# Tuning a minibinder against Recombination enhancement RecA-dependent nuclease

Our target is Recombination enhancement RecA-dependent nuclease.

Target sequence: MATKAEKEWMNRVSEIGCIVCLNEYGEGSPAEMHHVNAHGMGLRSDNYSVIPLCPAHHRTGGHGVAVHAGKETWEKRFGYEIDLLEQVREILNA

Starting minibinder: VTDEDFARLDPEPLSKEDVARLIRMFDELMAVESTSEIVQKLMAYAKKRMAELKAELAAKGGFDPSNPEHQRMVLRIKEALRAIYFQLKKQ

This is the structural model for those sequences.
Amino acid sequence: MATKAEKEWMNRVSEIGCIVCLNEYGEGSPAEMHHVNAHGMGLRSDNYSVIPLCPAHHRTGGHGVAVHAGKETWEKRFGYEIDLLEQVREILNA
Amino acid sequence: VTDEDFARLDPEPLSKEDVARLIRMFDELMAVESTSEIVQKLMAYAKKRMAELKAELAAKGGFDPSNPEHQRMVLRIKEALRAIYFQLKKQ
Repeated sequence: MATKAEKEWMNRVSEIGCIVCLNEYGEGSPAEMHHVNAHGMGLRSDNYSVIPLCPAHHRTGGHGVAVHAGKETWEKRFGYEIDLLEQVREILNA
Repeated sequence: VTDEDFARLDPEPLSKEDVARLIRMFDELMAVESTSEIVQKLMAYAKKRMAELKAELAAKGGFDPSNPEHQRMVLRIKEALRAIYFQLKKQ
């Protein structure tokens, strides 16, 4: 499953809180890990390609709010997944 | 920079006028002094993305509202600026 280093990375990502809430409201909220760019491989190596999303922006918020409820609309509203991933990496990595 | 400035940028796709407004907002926000680590990191991110946008626009002869990559580039800057704005409001 996830290595110790991967778990440590995901913990640091989680400490940011929801990246969408940070961008929209200035405050992160308790967040789940959303895997980005898992297409084709879908393996444990994807654990570094995670962005933090609160349940509403991840799964439960409906179309235009949750990424799982409509990725294209969500990305137009909140930013592309790959751009948000780079933002997370910049925040954590200096 | 105000809440209304961001509201004017909510409709997509962004126009050339919207991008000019975004650039003015960028200049205003980057001029603010802050000791906040999160603000400083968000500013660094925004500066990198703005430099990329300016290079792309110079290479392409200006902003093209129908170009999906141009829209992606301005959107990521807009979201970074919104985060900076809200962080600065918290003081």

Every structure and outcome here is computed, and none is measured in an experiment.

## The binder's third and fourth helices

We begin with F86Y, in the binder's fourth helix. In silico, affinity improves greatly over the starting design. Both rings rest against the target's Glu24, Tyr25 and Gly26, while elsewhere binder Leu42 and Ala44 gain contacts and Glu79 loses one. The added hydroxyl may suit this polar edge, though the contacts don't show how. This mutant becomes the parent sequence, the one we build on.

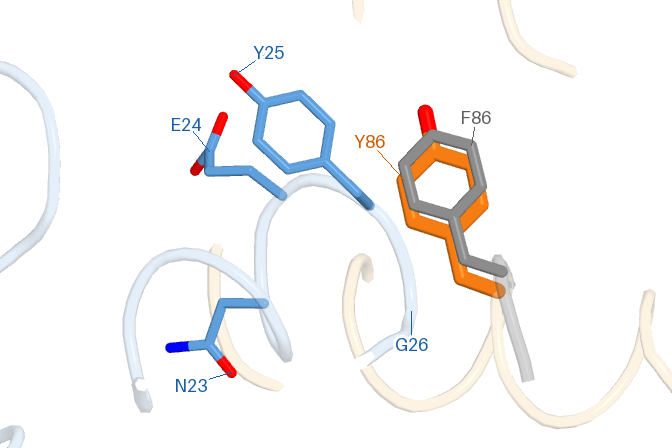
F86Y beside target Asn23 through Gly26, with the old side chain gray, the new one orange and target residues blue. Only one of the repeated predictions is pictured each time, with dashes for its possible hydrogen bonds; a bond that most other predictions lack is treated as absent in the text.

Now A46V, in the third helix. After this substitution, the binder is predicted to hold on far more loosely than the parent sequence. Neither residue steadily touches the target, but nearby Ala44 loses contact with target Glu90. Perhaps valine, branched close to the backbone, fits the helix poorly.

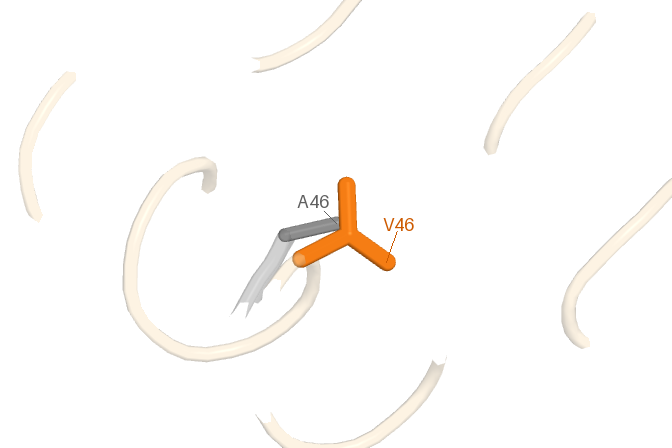
A46V, with no target residue near enough to draw.

For A80P, in the fourth helix, predicted affinity improves sharply. Alanine has no steady target contact, and proline only grazes target Asn23 and Gln87. Elsewhere, though, binder Arg49 gains a salt bridge to target Asp83, and binder Glu79 regains target Asn23. Proline often bends a helix, so it may be repositioning other side chains. We carry it forward.

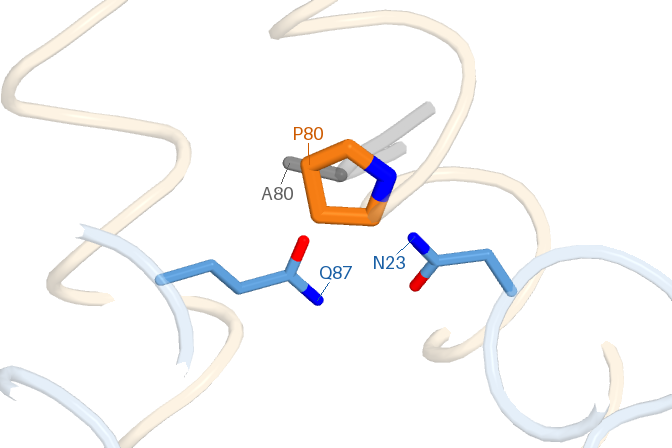
A80P near target Asn23 and Gln87.

Next comes I38E+R76K+E79Q, spanning both helices. In silico, affinity declines relative to the parent sequence. Glu38 gives up isoleucine's hydrophobic contact with target Ile91. Lys76 keeps the salt bridge to target Asp83 and adds one to Glu86, while Gln79 stays against target Asn23 and removes a negative charge near Glu24. Those last changes sound attractive, but this mutant alone cannot separate their effects.

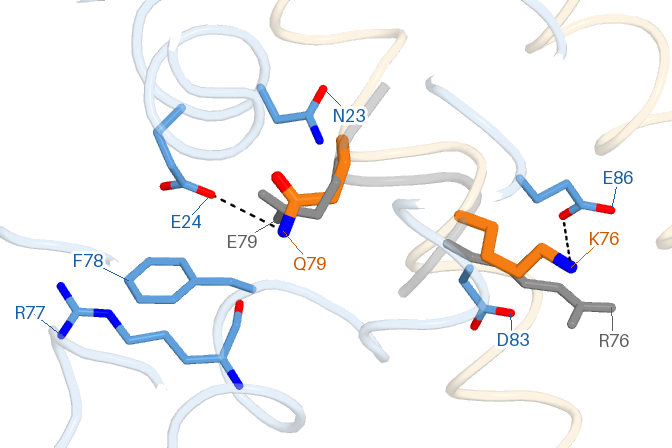
E79Q and R76K with target residues including Asn23, Glu24, Asp83 and Glu86.

After E37P, in the third helix, the binder is expected to hold on about as tightly as the parent sequence. Neither residue makes steady contact with the target, and the position appears to tolerate proline. We keep Glu37.

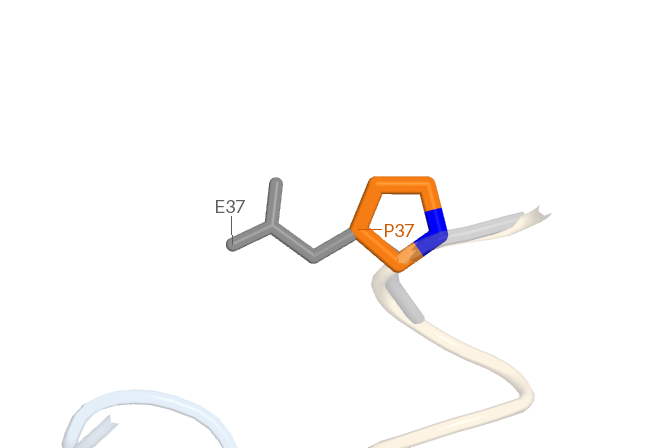
E37P, with no target residue within drawing range.

## Charged side chains along the fourth helix

For E79I, predicted affinity holds steady. Isoleucine keeps the contact with target Asn23, adds Phe78 and removes the like charge beside Glu24. You might expect a gain, but binder Arg82 and Ala83 each lose a contact as others form, so the changes may cancel. Glu79 stays.

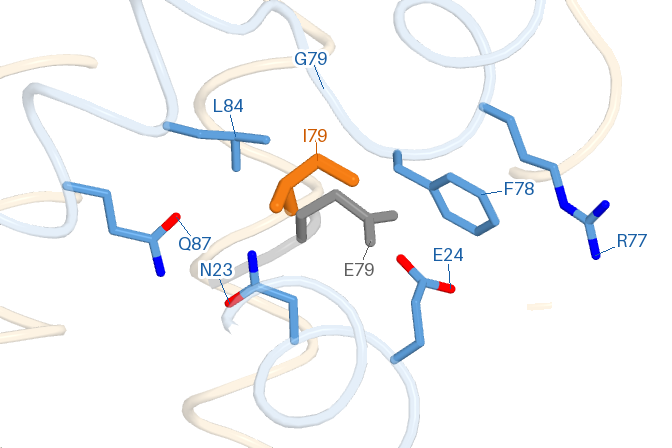
E79I among target residues including Asn23, Glu24 and Phe78.

Now we see R76K alone. In silico, its affinity falls below that of the parent sequence. Lysine still touches target Asp83, but here the salt bridges to it from binder positions 76 and 49 both disappear. The earlier lysine mutant also declines despite keeping its bridge, so charge pairing is probably only part of the story. Arginine's broad, flat tip may seat this region better.

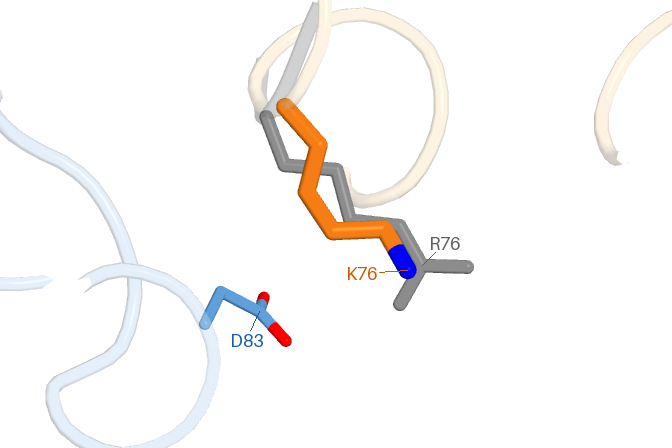
R76K beside target Asp83.

After K90T, near the binder's C-terminus, the modelled grip is far looser. Lys90 donates a hydrogen bond to the backbone of target Gly26; with threonine, the binder cannot be reliably placed on the target at all. Threonine may simply be too short to reach that loop.

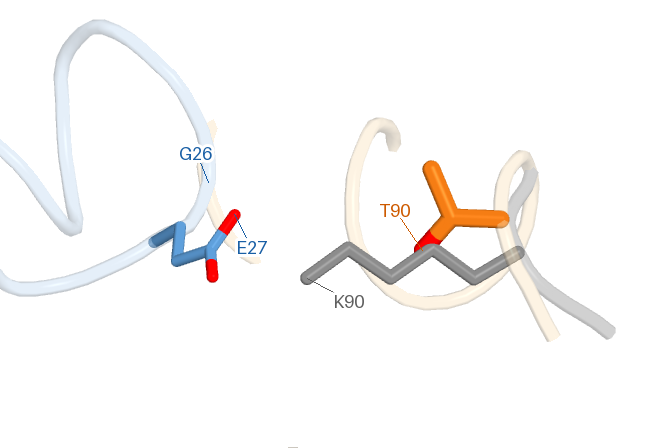
K90T laid onto the parent sequence's pose, near target Gly26 and Glu27.

## Facing the target from Lys76 to Ile91

For Y45D, in the third helix, predicted affinity drops steeply. Tyr45 lies across target Glu86, Gln87 and Glu90 and hydrogen-bonds to the backbone of Asp83. Aspartate retains only Gln87 and Glu90. It also brings negative charge to an acidic surface, which plausibly compounds the loss of the ring.

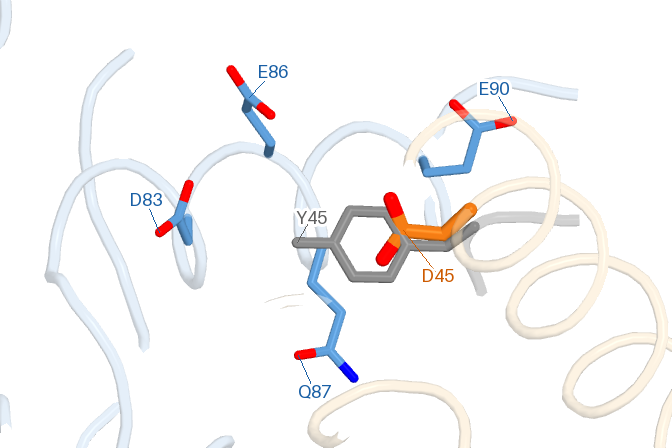
Y45D facing target Asp83, Glu86, Gln87 and Glu90.

E12Y+K41A+R72Y alters a loop and both helices. In silico, affinity falls far below that of the parent sequence. Beforehand, binder Glu12 touches target Lys76, binder Lys41 touches target Ile91, and binder Arg72 meets target Tyr80 while pairing with Asp83. The mutant has no dependable bound structure. Losing two positive charges could matter, but we cannot single out a substitution.

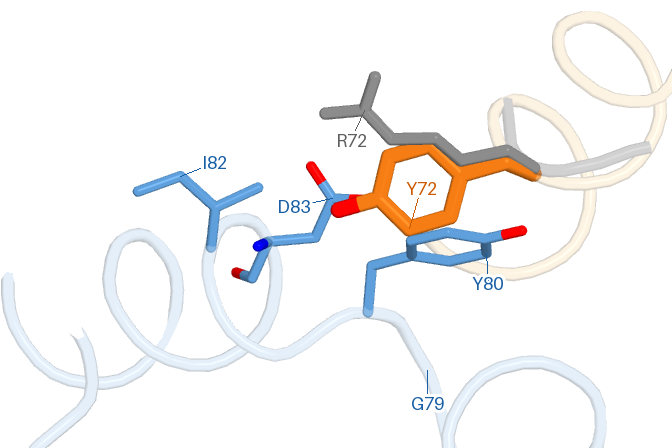
R72Y overlaid on the parent sequence's pose, with target Gly79, Tyr80, Ile82 and Asp83.

After L75P, in the fourth helix, the binder is predicted to hold on much more loosely. Leu75 nestles against target Lys76 and Gly79, whereas the mutant finds no convincing placement. Proline removes both leucine's reach and a backbone hydrogen-bond donor, and either could be costly.

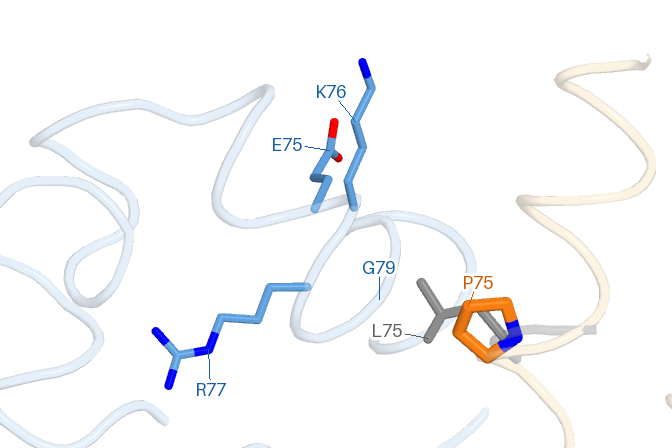
L75P superimposed on the parent sequence's pose, by target Glu75, Lys76, Arg77 and Gly79.

## The fourth helix and the target's loops

For P80E, computed affinity declines sharply. Proline's light touch on target Asn23 and Gln87 gives way to a complex too uncertain to interpret. Since alanine also does much worse here, proline's effect on backbone shape is a reasonable explanation.

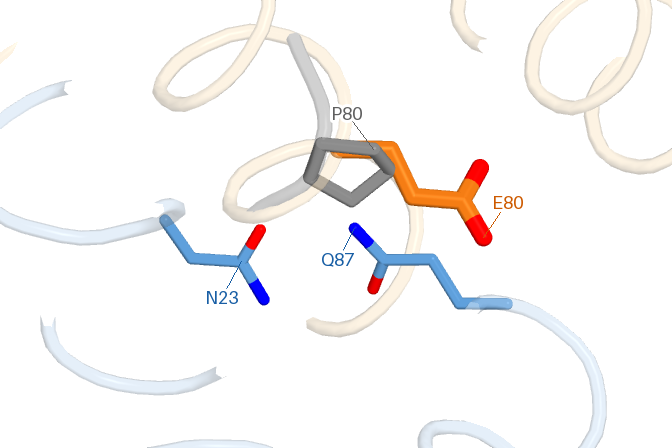
P80E laid onto the parent sequence's pose, near target Asn23 and Gln87.

Now take L75V+P80Q+K90I. In silico, affinity again drops far below that of the parent sequence. The mutant replaces the leucine against target Lys76 and Gly79, the proline near target Asn23 and the lysine bonded to target Gly26. No trustworthy arrangement emerges, and any of the three could contribute.

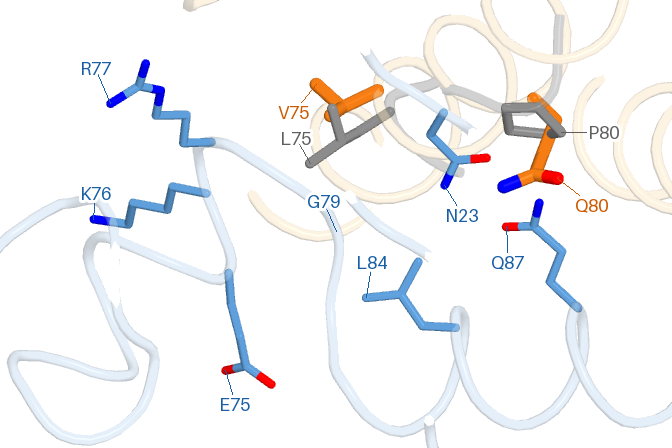
L75V and P80Q overlaid on the parent sequence's pose, with target residues including Asn23, Lys76, Gly79 and Gln87.

After E79D+A83K+Q87E, the expected hold on the target is far weaker. In the parent sequence, these positions meet target Asn23, Leu22 and the Gly26 backbone, respectively. The new contacts cannot be read with confidence. Lysine might crowd the space that alanine occupies, but it isn't tested alone.

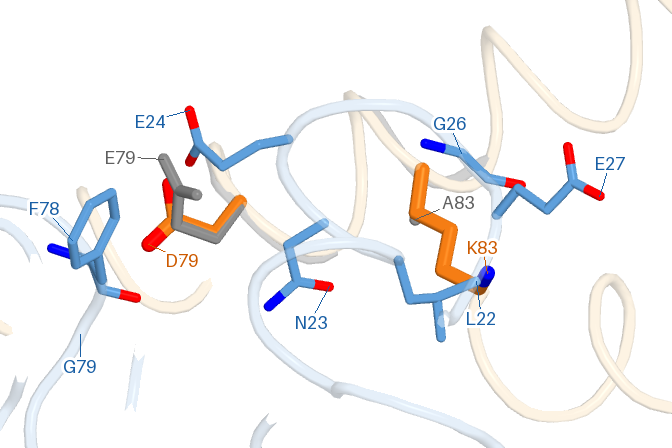
E79D and A83K superimposed on the parent sequence's pose, with target residues including Leu22, Asn23 and Glu24.

For L75D, predicted affinity falls heavily. Aspartate loses leucine's contacts with target Lys76 and Gly79 and makes no steady replacement, despite that lysine's opposite charge. Together with L75P, this suggests the site prefers a sizeable nonpolar side chain.

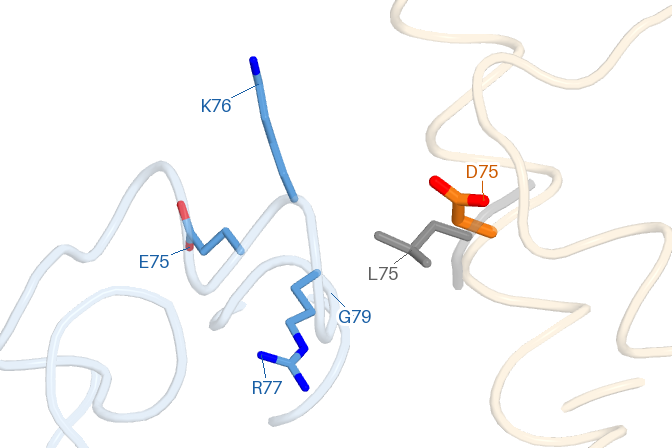
L75D with target Glu75, Lys76, Arg77 and Gly79.

Consider E12Y+A83G+Q87L. In silico, affinity improves over the parent sequence. Tyr12 touches target Lys76, as glutamate does. Gly83 trades alanine's contact with target Leu22 for a backbone-to-backbone hydrogen bond with Asn23. Leu87 rests on target Gly26 in place of glutamine's hydrogen bond, and binder Lys90 gains a bond to the backbone of target Tyr25. Glycine may allow a closer approach, but the credit belongs to the set, and we carry all three forward.

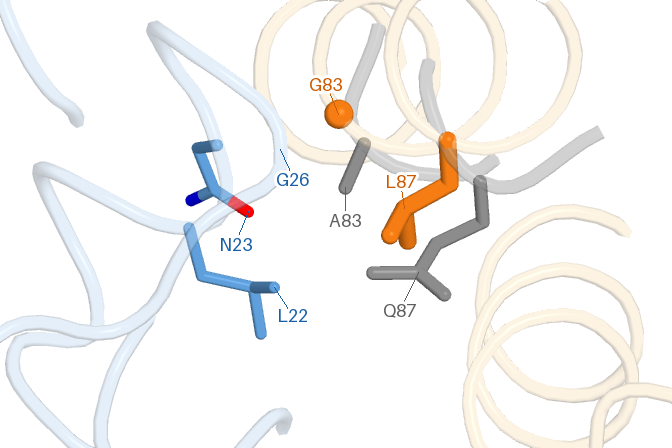
A83G and Q87L beside target Leu22, Asn23 and Gly26.

After R82K, the binder is predicted to hold on about as tightly as this new parent sequence. Lysine loses arginine's contact with target Asn23 but preserves the salt bridge to Glu24, so positive charge may be enough here. We keep Arg82.

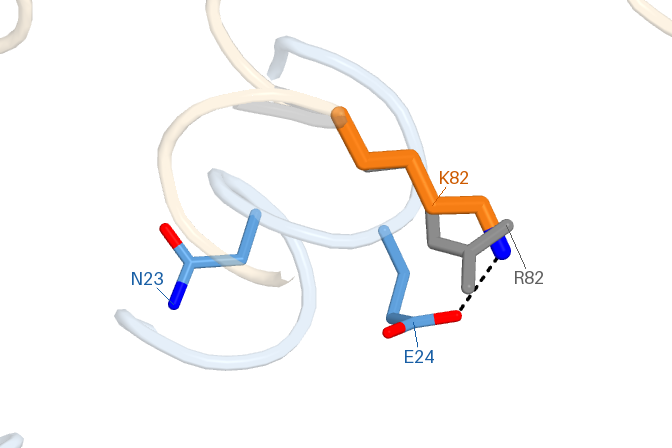
R82K next to target Asn23 and Glu24.

## The interface as a whole

The best design is E12Y+A80P+A83G+F86Y+Q87L, with a confidently modelled interface and predicted binding far stronger than at the start.

Final sequence: VTDEDFARLDPYPLSKEDVARLIRMFDELMAVESTSEIVQKLMAYAKKRMAELKAELAAKGGFDPSNPEHQRMVLRIKEPLRGIYYLLKKQ

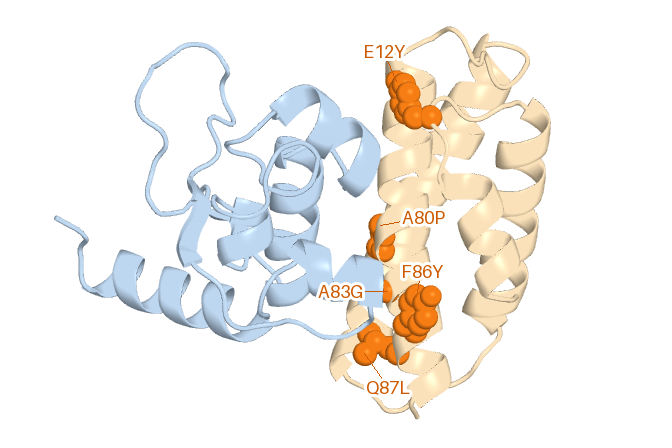
The final complex, with the target pale blue, the binder pale orange and side chains that differ from the start as orange spheres.

So what does this target want? Along its acidic helix, the predictions favor positive partners: binder Arg49, Arg72 and Arg76 around target Asp83, and binder Lys48 pairing with target Glu86 and Glu90. They also favor an aromatic Tyr45 on the binder and a nonpolar Leu75 against target Lys76, Gly79 and Tyr80, while binder Ile38 and Leu42 cover target Ile91.

Facing target Asn23 through Glu27, the preferred binder has a positive residue at 82, tyrosine at 86 and a long lysine at 90. Proline is favored at 80, and Gly83 and Leu87 are supported as a set with Tyr12. Binder positions 37 and 79 show some latitude.

The predictions argue against aspartate at binder position 45 or 75, proline at 75, lysine at 76, glutamate at 80, threonine at 90 and valine at 46. As positions 46 and 80 show, a residue with little or no target contact can still change predicted binding greatly.